User: The target is a DUF1499 domain-containing protein from the Cyanobacteriota/Melainabacteria group, and the binder is a nanobody, numbered sequentially along its chain.

Target: MAPKVGMNQDQFQPLSKTPNCRSSMADPQNSTYYVAPLTYTCSREAARNKLMAVLKALPLTHLVKSDENYLYYQCRTKVFKFTDDVEFYFPEADGLIHMRSASRIGYNDWGTNLRRLEGIRAEFAKA

Starting nanobody: QVQLQESGGGLVQPGGSLRLSCAASGTGANLDFMGWYRQAPGKERELVASINEGDNTQYAESVEGRFTISRDNVKNTLYLQMNSLKPEDTAMYYCRDLRYGSWGQGTQVTVSS

Co-folded model of the target and the binder:
């Protein structure tokens, strides 16, 4: 199945209707789909490099696309080797990194996408 | 939807202090994830302080140790305590709701002898 990834007019692609995805661009009141963005107070380039270092240390995770303001990674699960798509978007002069993590198939991700993004947040805060 | 109103800016001498306030109102207004930004003449807007739902704070290096972000959820008001002010702190200061992206209108801080 082709991934539904990429930016359209500064927005991530819409989320699936199944509870196997998280986005910082979802409605903040919708706890099924929402996750807060990351914040940074350094330059955007420094924040981007810091985030890439965090992701490089994750198992089963590889970079697919890298732009000045957008990163796309694919993450495999240890069980069954399913692929999750993980994206980051850096709006200009904003101090935020928007995040999206989505499973391609299945209904229930057992909290995997949220757990992934919160783990990245914790490591990003340390670096 | 969320409306933010800053106040407390003004003219202050170097070494002085100011406390900025940001009153939040409107449907869904809360202070769970908030930031203070500033923009000096000829410069890009920058995030200087943020506070998240768990009270974790983050500060730009240029203000760390001098500025303190805080909130009062009873008054629905975000604060920025600015101590030991320097001329380079001169800027328009904005509060922002980081969940919804809403901006306040800004309050001017000028640090000059």
């Amino acid at each position: 199945m082709a991934p539904k990834v990429g930016m359209n007019q500064d927005q991530f692609q819409p989320l699936s209707k199944t509870p196997n995805c998280r986005s910082s661009m979802a409605d903040p009141q919708n706890s099924t789909y929402y996750v807060a963005p990351l914040t940074y107070t350094c330059s955007r380039e420094a924040a981007r490099n810091k985030l890439m270092a965090v992701l490089k240390a994750l198992p089963l995770t590889h970079l697919v696309k890298s732009d000045e303001n957008y990163l796309y990674y694919q993450c495999r699960t240890k069980v069954f080797k399913f692929t999750d798509d993980v994206e980051f978007y850096f709006p200009e002069a904003d101090g935020l990194i928007h995040m999206r993590s989505a499973s391609r198939i299945g209904y229930n991700d057992w909290g995997t996408n949220l757990r992934r993004l919160e783990g990245i947040r914790a490591e990003f805060a340390k670096a | 939807q969320v409306q933010l109103q800053e106040s407390g800016g003004g003219l202050v001498q170097p070494g002085g202090s100011l406390r900025l306030s940001c009153a939040a109102s409107g449907t869904g207004a809360n202070l769970d994830f908030m930031g203070w930004y500033r923009q000096a003449p000829g410069k890009e807007r920058e995030l200087v302080a943020s506070i998240n739902e768990g009270d974790n704070t983050q500060y730009a290096e240029s203000v760390e140790g001098r500025f303190t972000i805080s909130r009062d959820n009873v008054k629905n008001t975000l604060y920025l305590q600015m101590n030991s002010l320097k001329p380079e702190d001169t800027a328009m200061y904005y509060c922002r709701d980081l969940r919804y992206g809403s901006w306040g209108q800004g309050t001017q801080v000028t640090v000059s002898s």

How does the starting design sit?

Advisor: Every structure and binding effect here is computed; nothing has been made or measured. The nanobody mainly covers target loops. In CDR3, R96 forms a salt bridge with target D94, L98 rests against target L96, and R99 and Y100 meet target P28, with Y100 also hydrogen-bonding to target Q29.

F33 in CDR1 covers target A36, P37 and T39, while Q58 in CDR2 hydrogen-bonds to that threonine. From the framework, Y37 hydrogen-bonds to the backbone of target D94, and L47 lies against target T41 and G95. This design is the current lead.

User: Is R96K with Y100I neutral for binding?

Advisor: No, it is predicted to be very detrimental, leaving no reliable pose. Lysine keeps the charge but may not reproduce arginine's bridge to target D94. Isoleucine lacks the ring and hydroxyl available for target P28 and Q29. Either could be responsible.

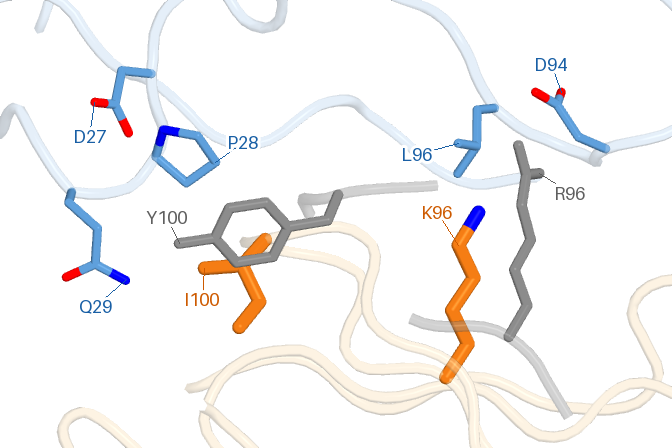
R96K and Y100I near target P28, Q29 and D94, with old side chains gray, new ones orange and target residues blue. Here and below, any dashes link polar atoms that lie close in one sampled model; the text follows the consensus of the predictions, so the two can differ.

User: True or false: with E53R, N56S and L98F, the nanobody binds less well than the current lead.

Advisor: False; it is predicted to bind better and becomes the current lead. F98 extends leucine's contact with target L96 to target P37 and T39, which F33 gives up. S50 gains a hydrogen bond to target T39, though Y37 stops packing against target D94. In CDR2, R53 makes no lasting contact and S56 only grazes target A125. The larger hydrophobic ring plausibly helps, but it is not tested alone.

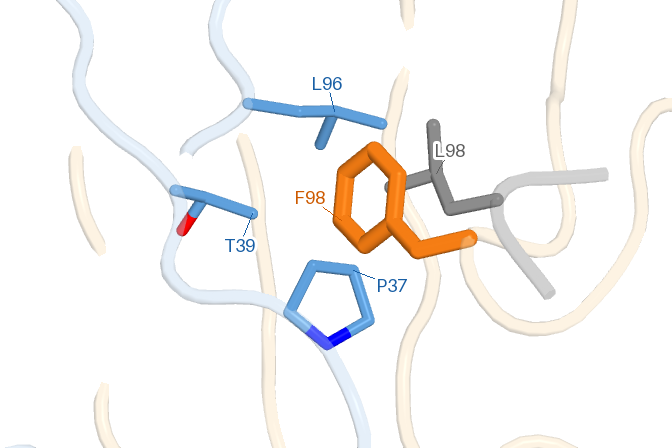
L98F with target P37, T39 and L96.

User: Claim: a design with T57K, Q58E and R99D binds about as well as the current lead.

Advisor: False; predicted binding is far worse, with no dependable pose. In the lead, T57 has no stable contact, Q58 hydrogen-bonds to the backbone and side chain of target T39, and R99 lies against target P28 and Y34. Glutamate loses the amide's hydrogen-bond donor, and aspartate is short and oppositely charged to arginine, so both are suspects.

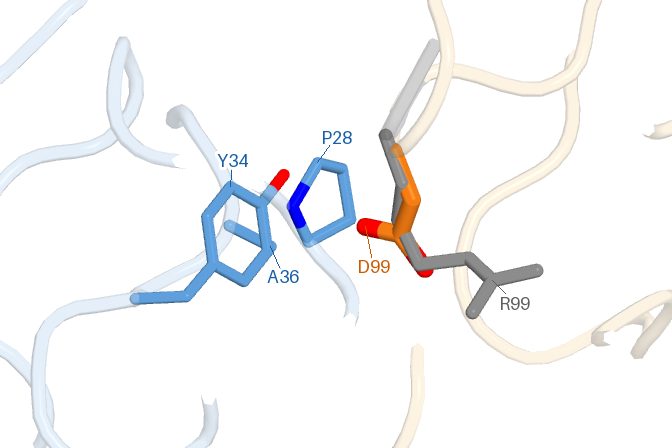
R99D laid onto the earlier pose, near target P28, Y34 and A36.

User: Would N52R and Q58N hurt binding?

Advisor: Yes, they are predicted to hurt badly, and the placement becomes uncertain. N52 in CDR2 brushes target R121, so arginine there might be repelled. Asparagine at 58 keeps the amide but may be too short to reach target T39.

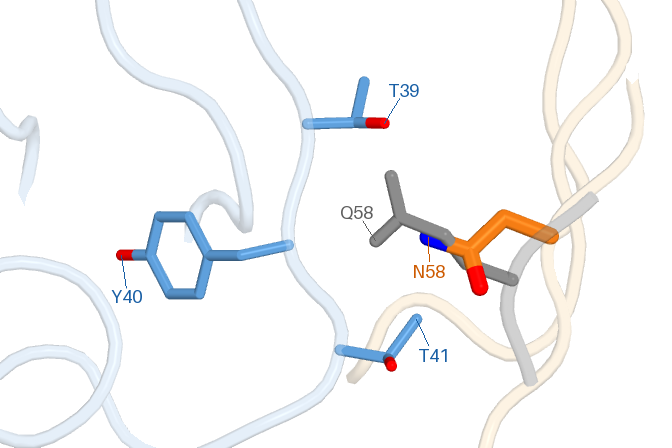
Q58N near target T39, Y40 and T41.

User: Do Y59Q and R99M disrupt association?

Advisor: Yes, the model has association weakening. Position 59 in CDR2 keeps its backbone hydrogen bond to target T41, and methionine meets target P28 and Y34 as arginine does. The contacts leave the decline unexplained.

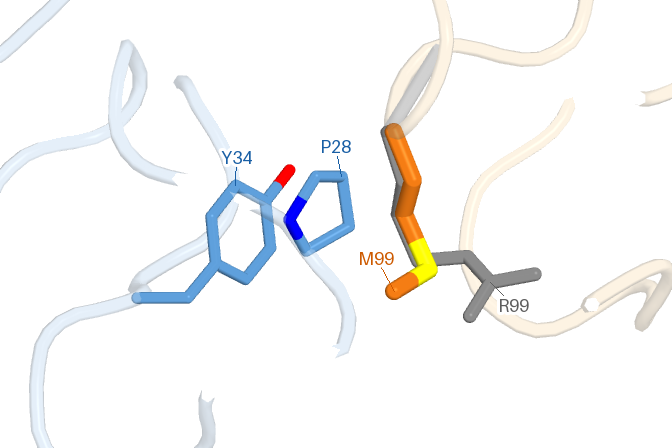
R99M with target P28 and Y34.

User: Are S56A, Y59F and Y100G neutral together?

Advisor: No, they are predicted to be detrimental. Position 56 loses its touch on target A125, F59 retains the bond to target T41, and G100 only skims target P28 and Y34. R99 gains a hydrogen bond to the backbone of target P28, but that may not repay losing the ring against the proline.

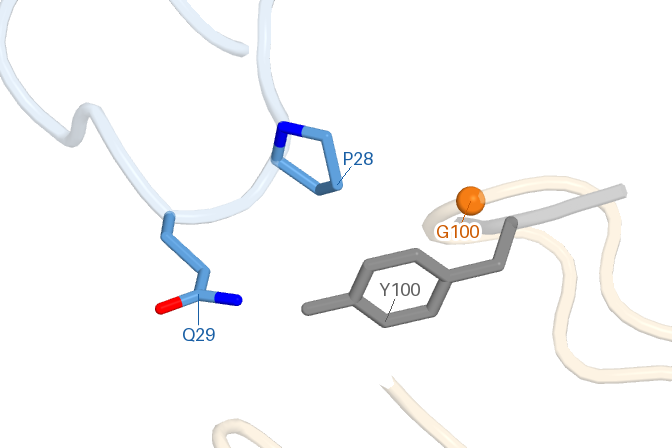
Y100G near target P28 and Q29.

User: True or false: with T57K and R99S, binding falls below the current lead's.

Advisor: True, it is expected to fall a long way. Position 57 stays out of steady contact, while serine still meets target P28 and Y34 and even hydrogen-bonds to the latter. These contacts do not account for the drop.

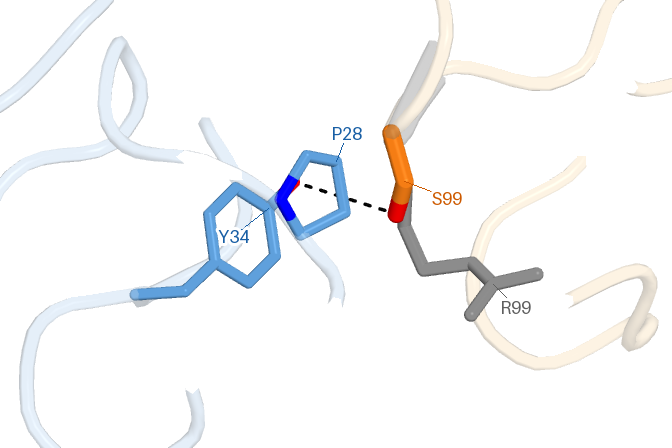
R99S with target P28 and Y34.

User: Claim: a design with T57K and G101L roughly matches the current lead.

Advisor: False; it binds better in the prediction and becomes the current lead. K57 still makes no lasting contact. L101 in CDR3 lightly touches target L96 and H98, which glycine does not, and R99 gains a backbone hydrogen bond to target Y34. Leucine may extend the hydrophobic contact or steady the loop. Since K57 is tolerated here, R99S looks the likelier cause of the previous loss.

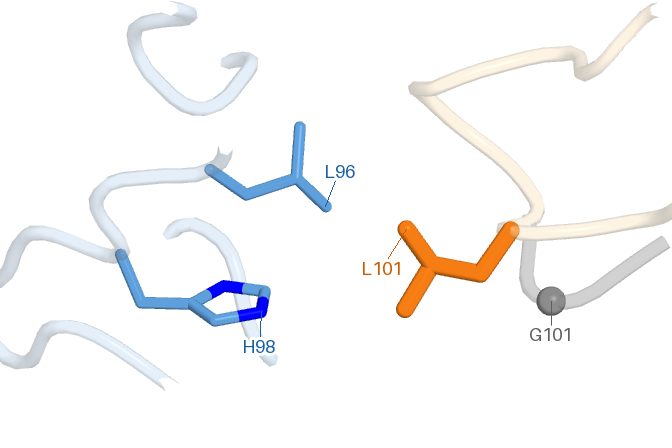
G101L with target L96 and H98.

User: Would Y59L and Y100F hurt how the nanobody sticks?

Advisor: No, they should help, according to the model, and this design becomes the current lead. L59 preserves the backbone bond to target T41, and F100 sits against target P28 and Q29 like tyrosine. The hydroxyl seems dispensable, but unchanged contacts cannot say which substitution brings the gain.

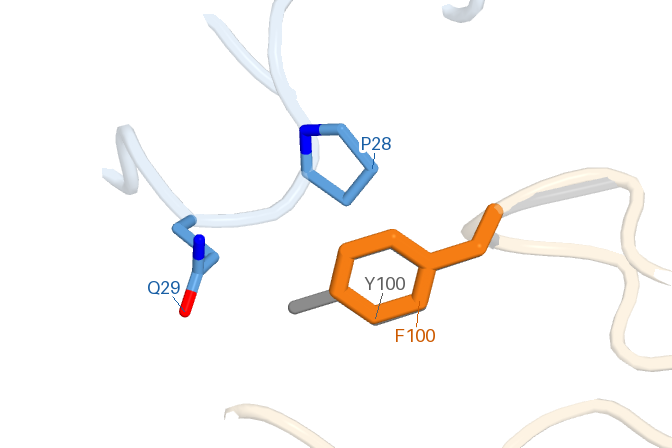
Y100F with target P28 and Q29.

User: Do N52I and F98Y disrupt association?

Advisor: Yes, severely in the prediction, with no trustworthy pose. Isoleucine puts a nonpolar branch near target R121. Tyrosine adds a hydroxyl where F98 nestles against target T39 and L96, perhaps without room or a polar partner.

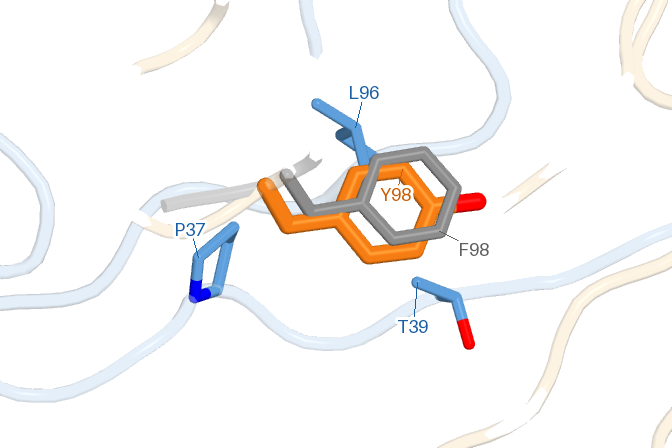
F98Y near target P37, T39 and L96.

User: Is combining Q58R, F98L and F100Y neutral?

Advisor: No, it is predicted to be strongly detrimental, and the pose changes. Position 58 trades its bonds to target T39 for a salt bridge with target D94 and a bond to the backbone of target E92, while approaching the like charge of target R44. L98 leaves target T39 and L96 for a backbone bond to target H98, and Y100 keeps target P28 but not Q29. The new polar contacts apparently cannot replace the old arrangement.

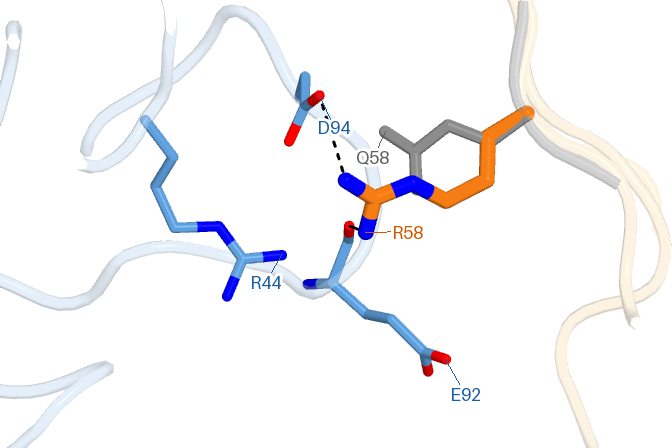
Q58R with target R44, E92 and D94, the old binder laid onto the new pose.

User: True or false: with Q58T and R99V, the nanobody no longer binds as well.

Advisor: True, predicted binding is weaker, again in a different pose. T58 loses glutamine's bonds to target T39, and position 99 moves from target Y34 to target L96. These short, branched side chains may lack the necessary reach.

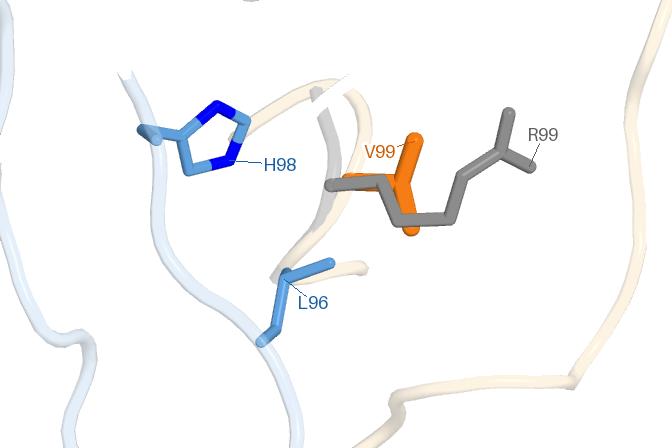
R99V near target L96 and H98, the old binder laid onto the new pose.

User: Claim: F33Y, N52W and F100L leave binding about the same.

Advisor: False; the design is predicted to bind far worse and cannot be placed reliably. In the lead, F33 contacts target A36 and R121, with N52 also near that arginine, so enlarging both could crowd the site. Leucine also removes the ring against target P28 and Q29.

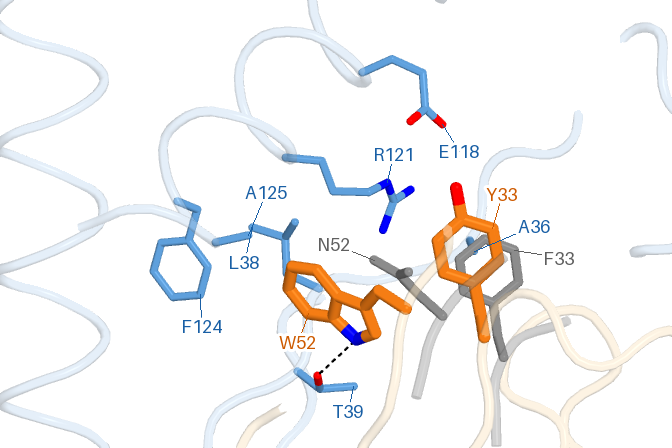
N52W and F33Y near target A36, T39 and R121.

User: Would G28Y and L101I hurt?

Advisor: Yes, they are predicted to hurt. Y28 in CDR1 turns glycine's faint touch on target Q29 into packing, but F100 loses that contact, suggesting the rings compete. I101 also gives up leucine's light contact with target L96 and H98.

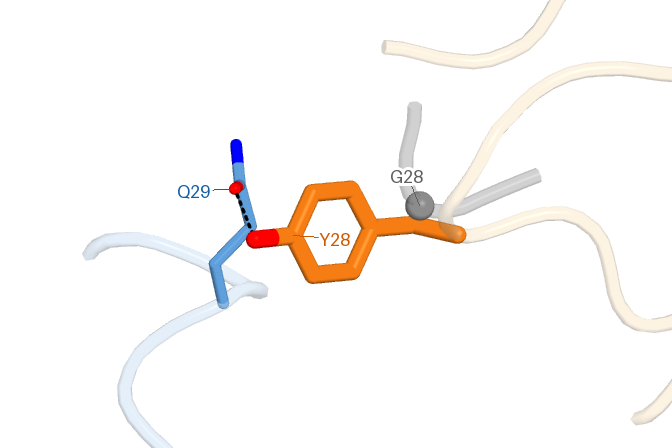
G28Y with target Q29.

User: Do R96S, F98L and R99K disrupt association?

Advisor: Yes, modelled association is much poorer, with no credible pose. Serine cannot form the salt bridge to target D94, leucine offers target T39 and L96 less surface, and lysine lacks arginine's flat end beside target Y34. Their effects cannot be separated.

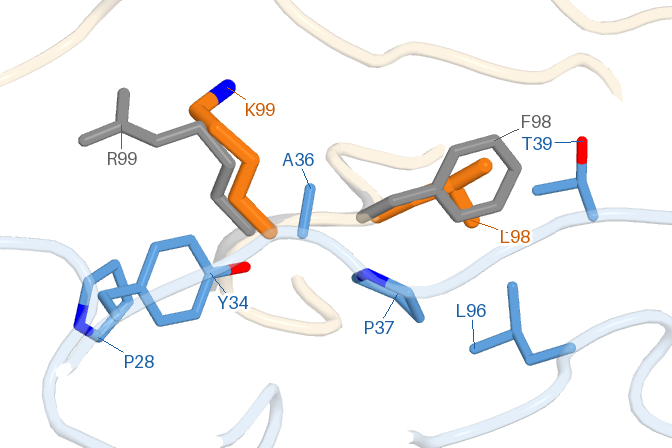
F98L and R99K laid onto the earlier pose, near target Y34, T39 and L96.

User: Are T27I and S56I neutral?

Advisor: No, the predicted loss is large. Position 27 in CDR1 still grazes target Q29, while position 56 loses target A125. F33 shifts from target R121 to target P37 and T39, and framework E44 meets target A93. These modest rearrangements do not readily explain so steep a fall.

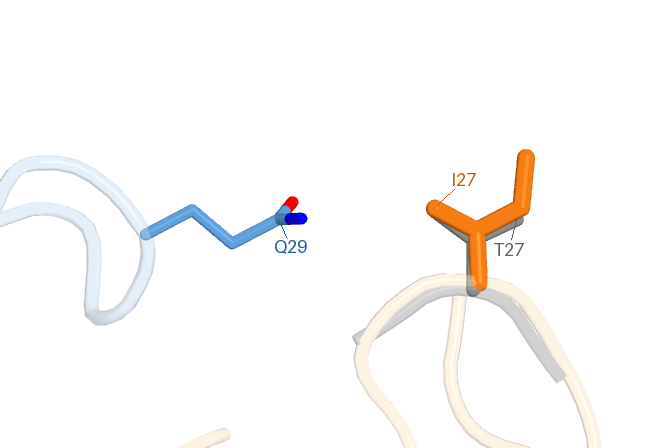
T27I with target Q29.

User: True or false: S50Y with R96K binds less well than the current lead.

Advisor: True, far less well by prediction, with the pose unresolved. Little S50 in CDR2 hydrogen-bonds to target T39, where tyrosine probably does not fit. Lysine may also compromise the bridge to target D94.

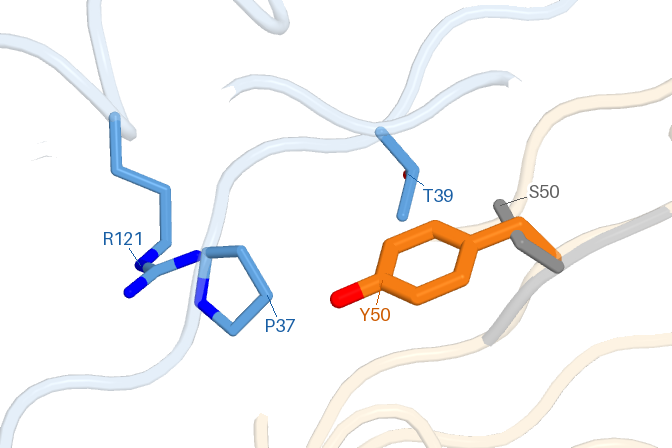
S50Y laid onto the earlier pose, near target P37, T39 and R121.

User: Claim: a design with F33T and R99W binds about as well as the current lead.

Advisor: False; it is expected to bind much worse, and no convincing pose emerges. Threonine removes the ring against target A36 and R121, while tryptophan puts rigid, uncharged bulk beside target Y34. Either might unsettle the fit.

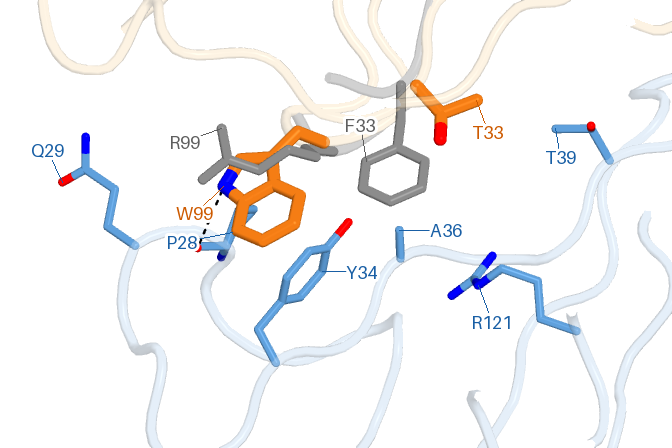
R99W and F33T near target Y34, A36 and R121.

User: Would G28F and F100A hurt?

Advisor: Yes, they are predicted to hurt greatly. F28 makes fuller contact with target Q29 than glycine, but A100 loses both target P28 and Q29. A ring in CDR1 seemingly cannot stand in for this one in CDR3.

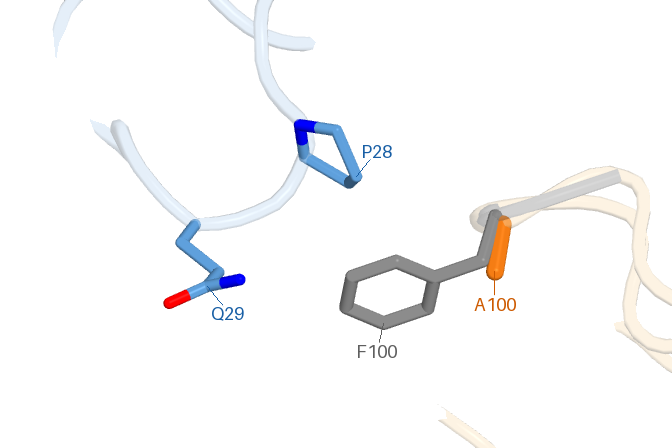
F100A near target P28 and Q29.

User: Which design is best overall?

Advisor: The current lead, carrying E53R, N56S, T57K, Y59L, L98F, Y100F and G101L. It is predicted to bind far better than the start, with a confidently modelled interface.

Final nanobody: QVQLQESGGGLVQPGGSLRLSCAASGTGANLDFMGWYRQAPGKERELVASINRGDSKQLAESVEGRFTISRDNVKNTLYLQMNSLKPEDTAMYYCRDFRFLSWGQGTQVTVSS

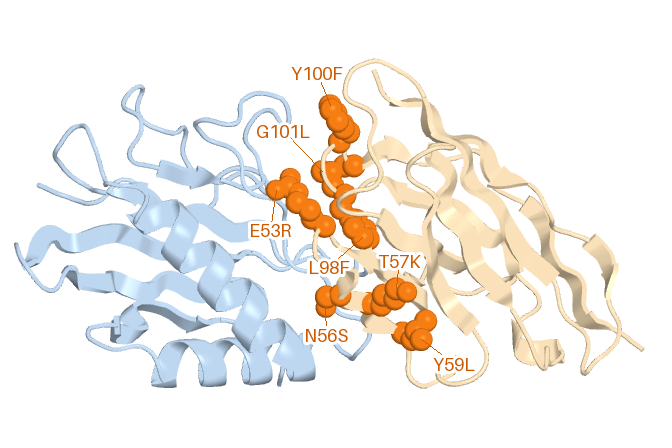
The whole final complex, target pale blue and binder pale orange, with side chains differing from the start as orange spheres.

User: What does this target want from a binder?

Advisor: The predictions favor phenylalanine at 98 against target T39 and L96, at 100 against target P28 and Q29, and at 33 against target A36 and R121. They favor arginine at 96 for target D94 and at 99 beside target Y34, with small S50 and the longer amide of Q58 hydrogen-bonding to target T39. Framework Y37 bonds to the backbone of target D94, while L47 and the backbone of position 59 hold target T41. Leucine at 59 and 101 accompanies predicted gains.

They disfavor bulk at 28, 50 and 52, losing the ring at 100, and replacing Q58, R96 or R99, even conservatively. Because every design combines substitutions, these preferences remain inferences.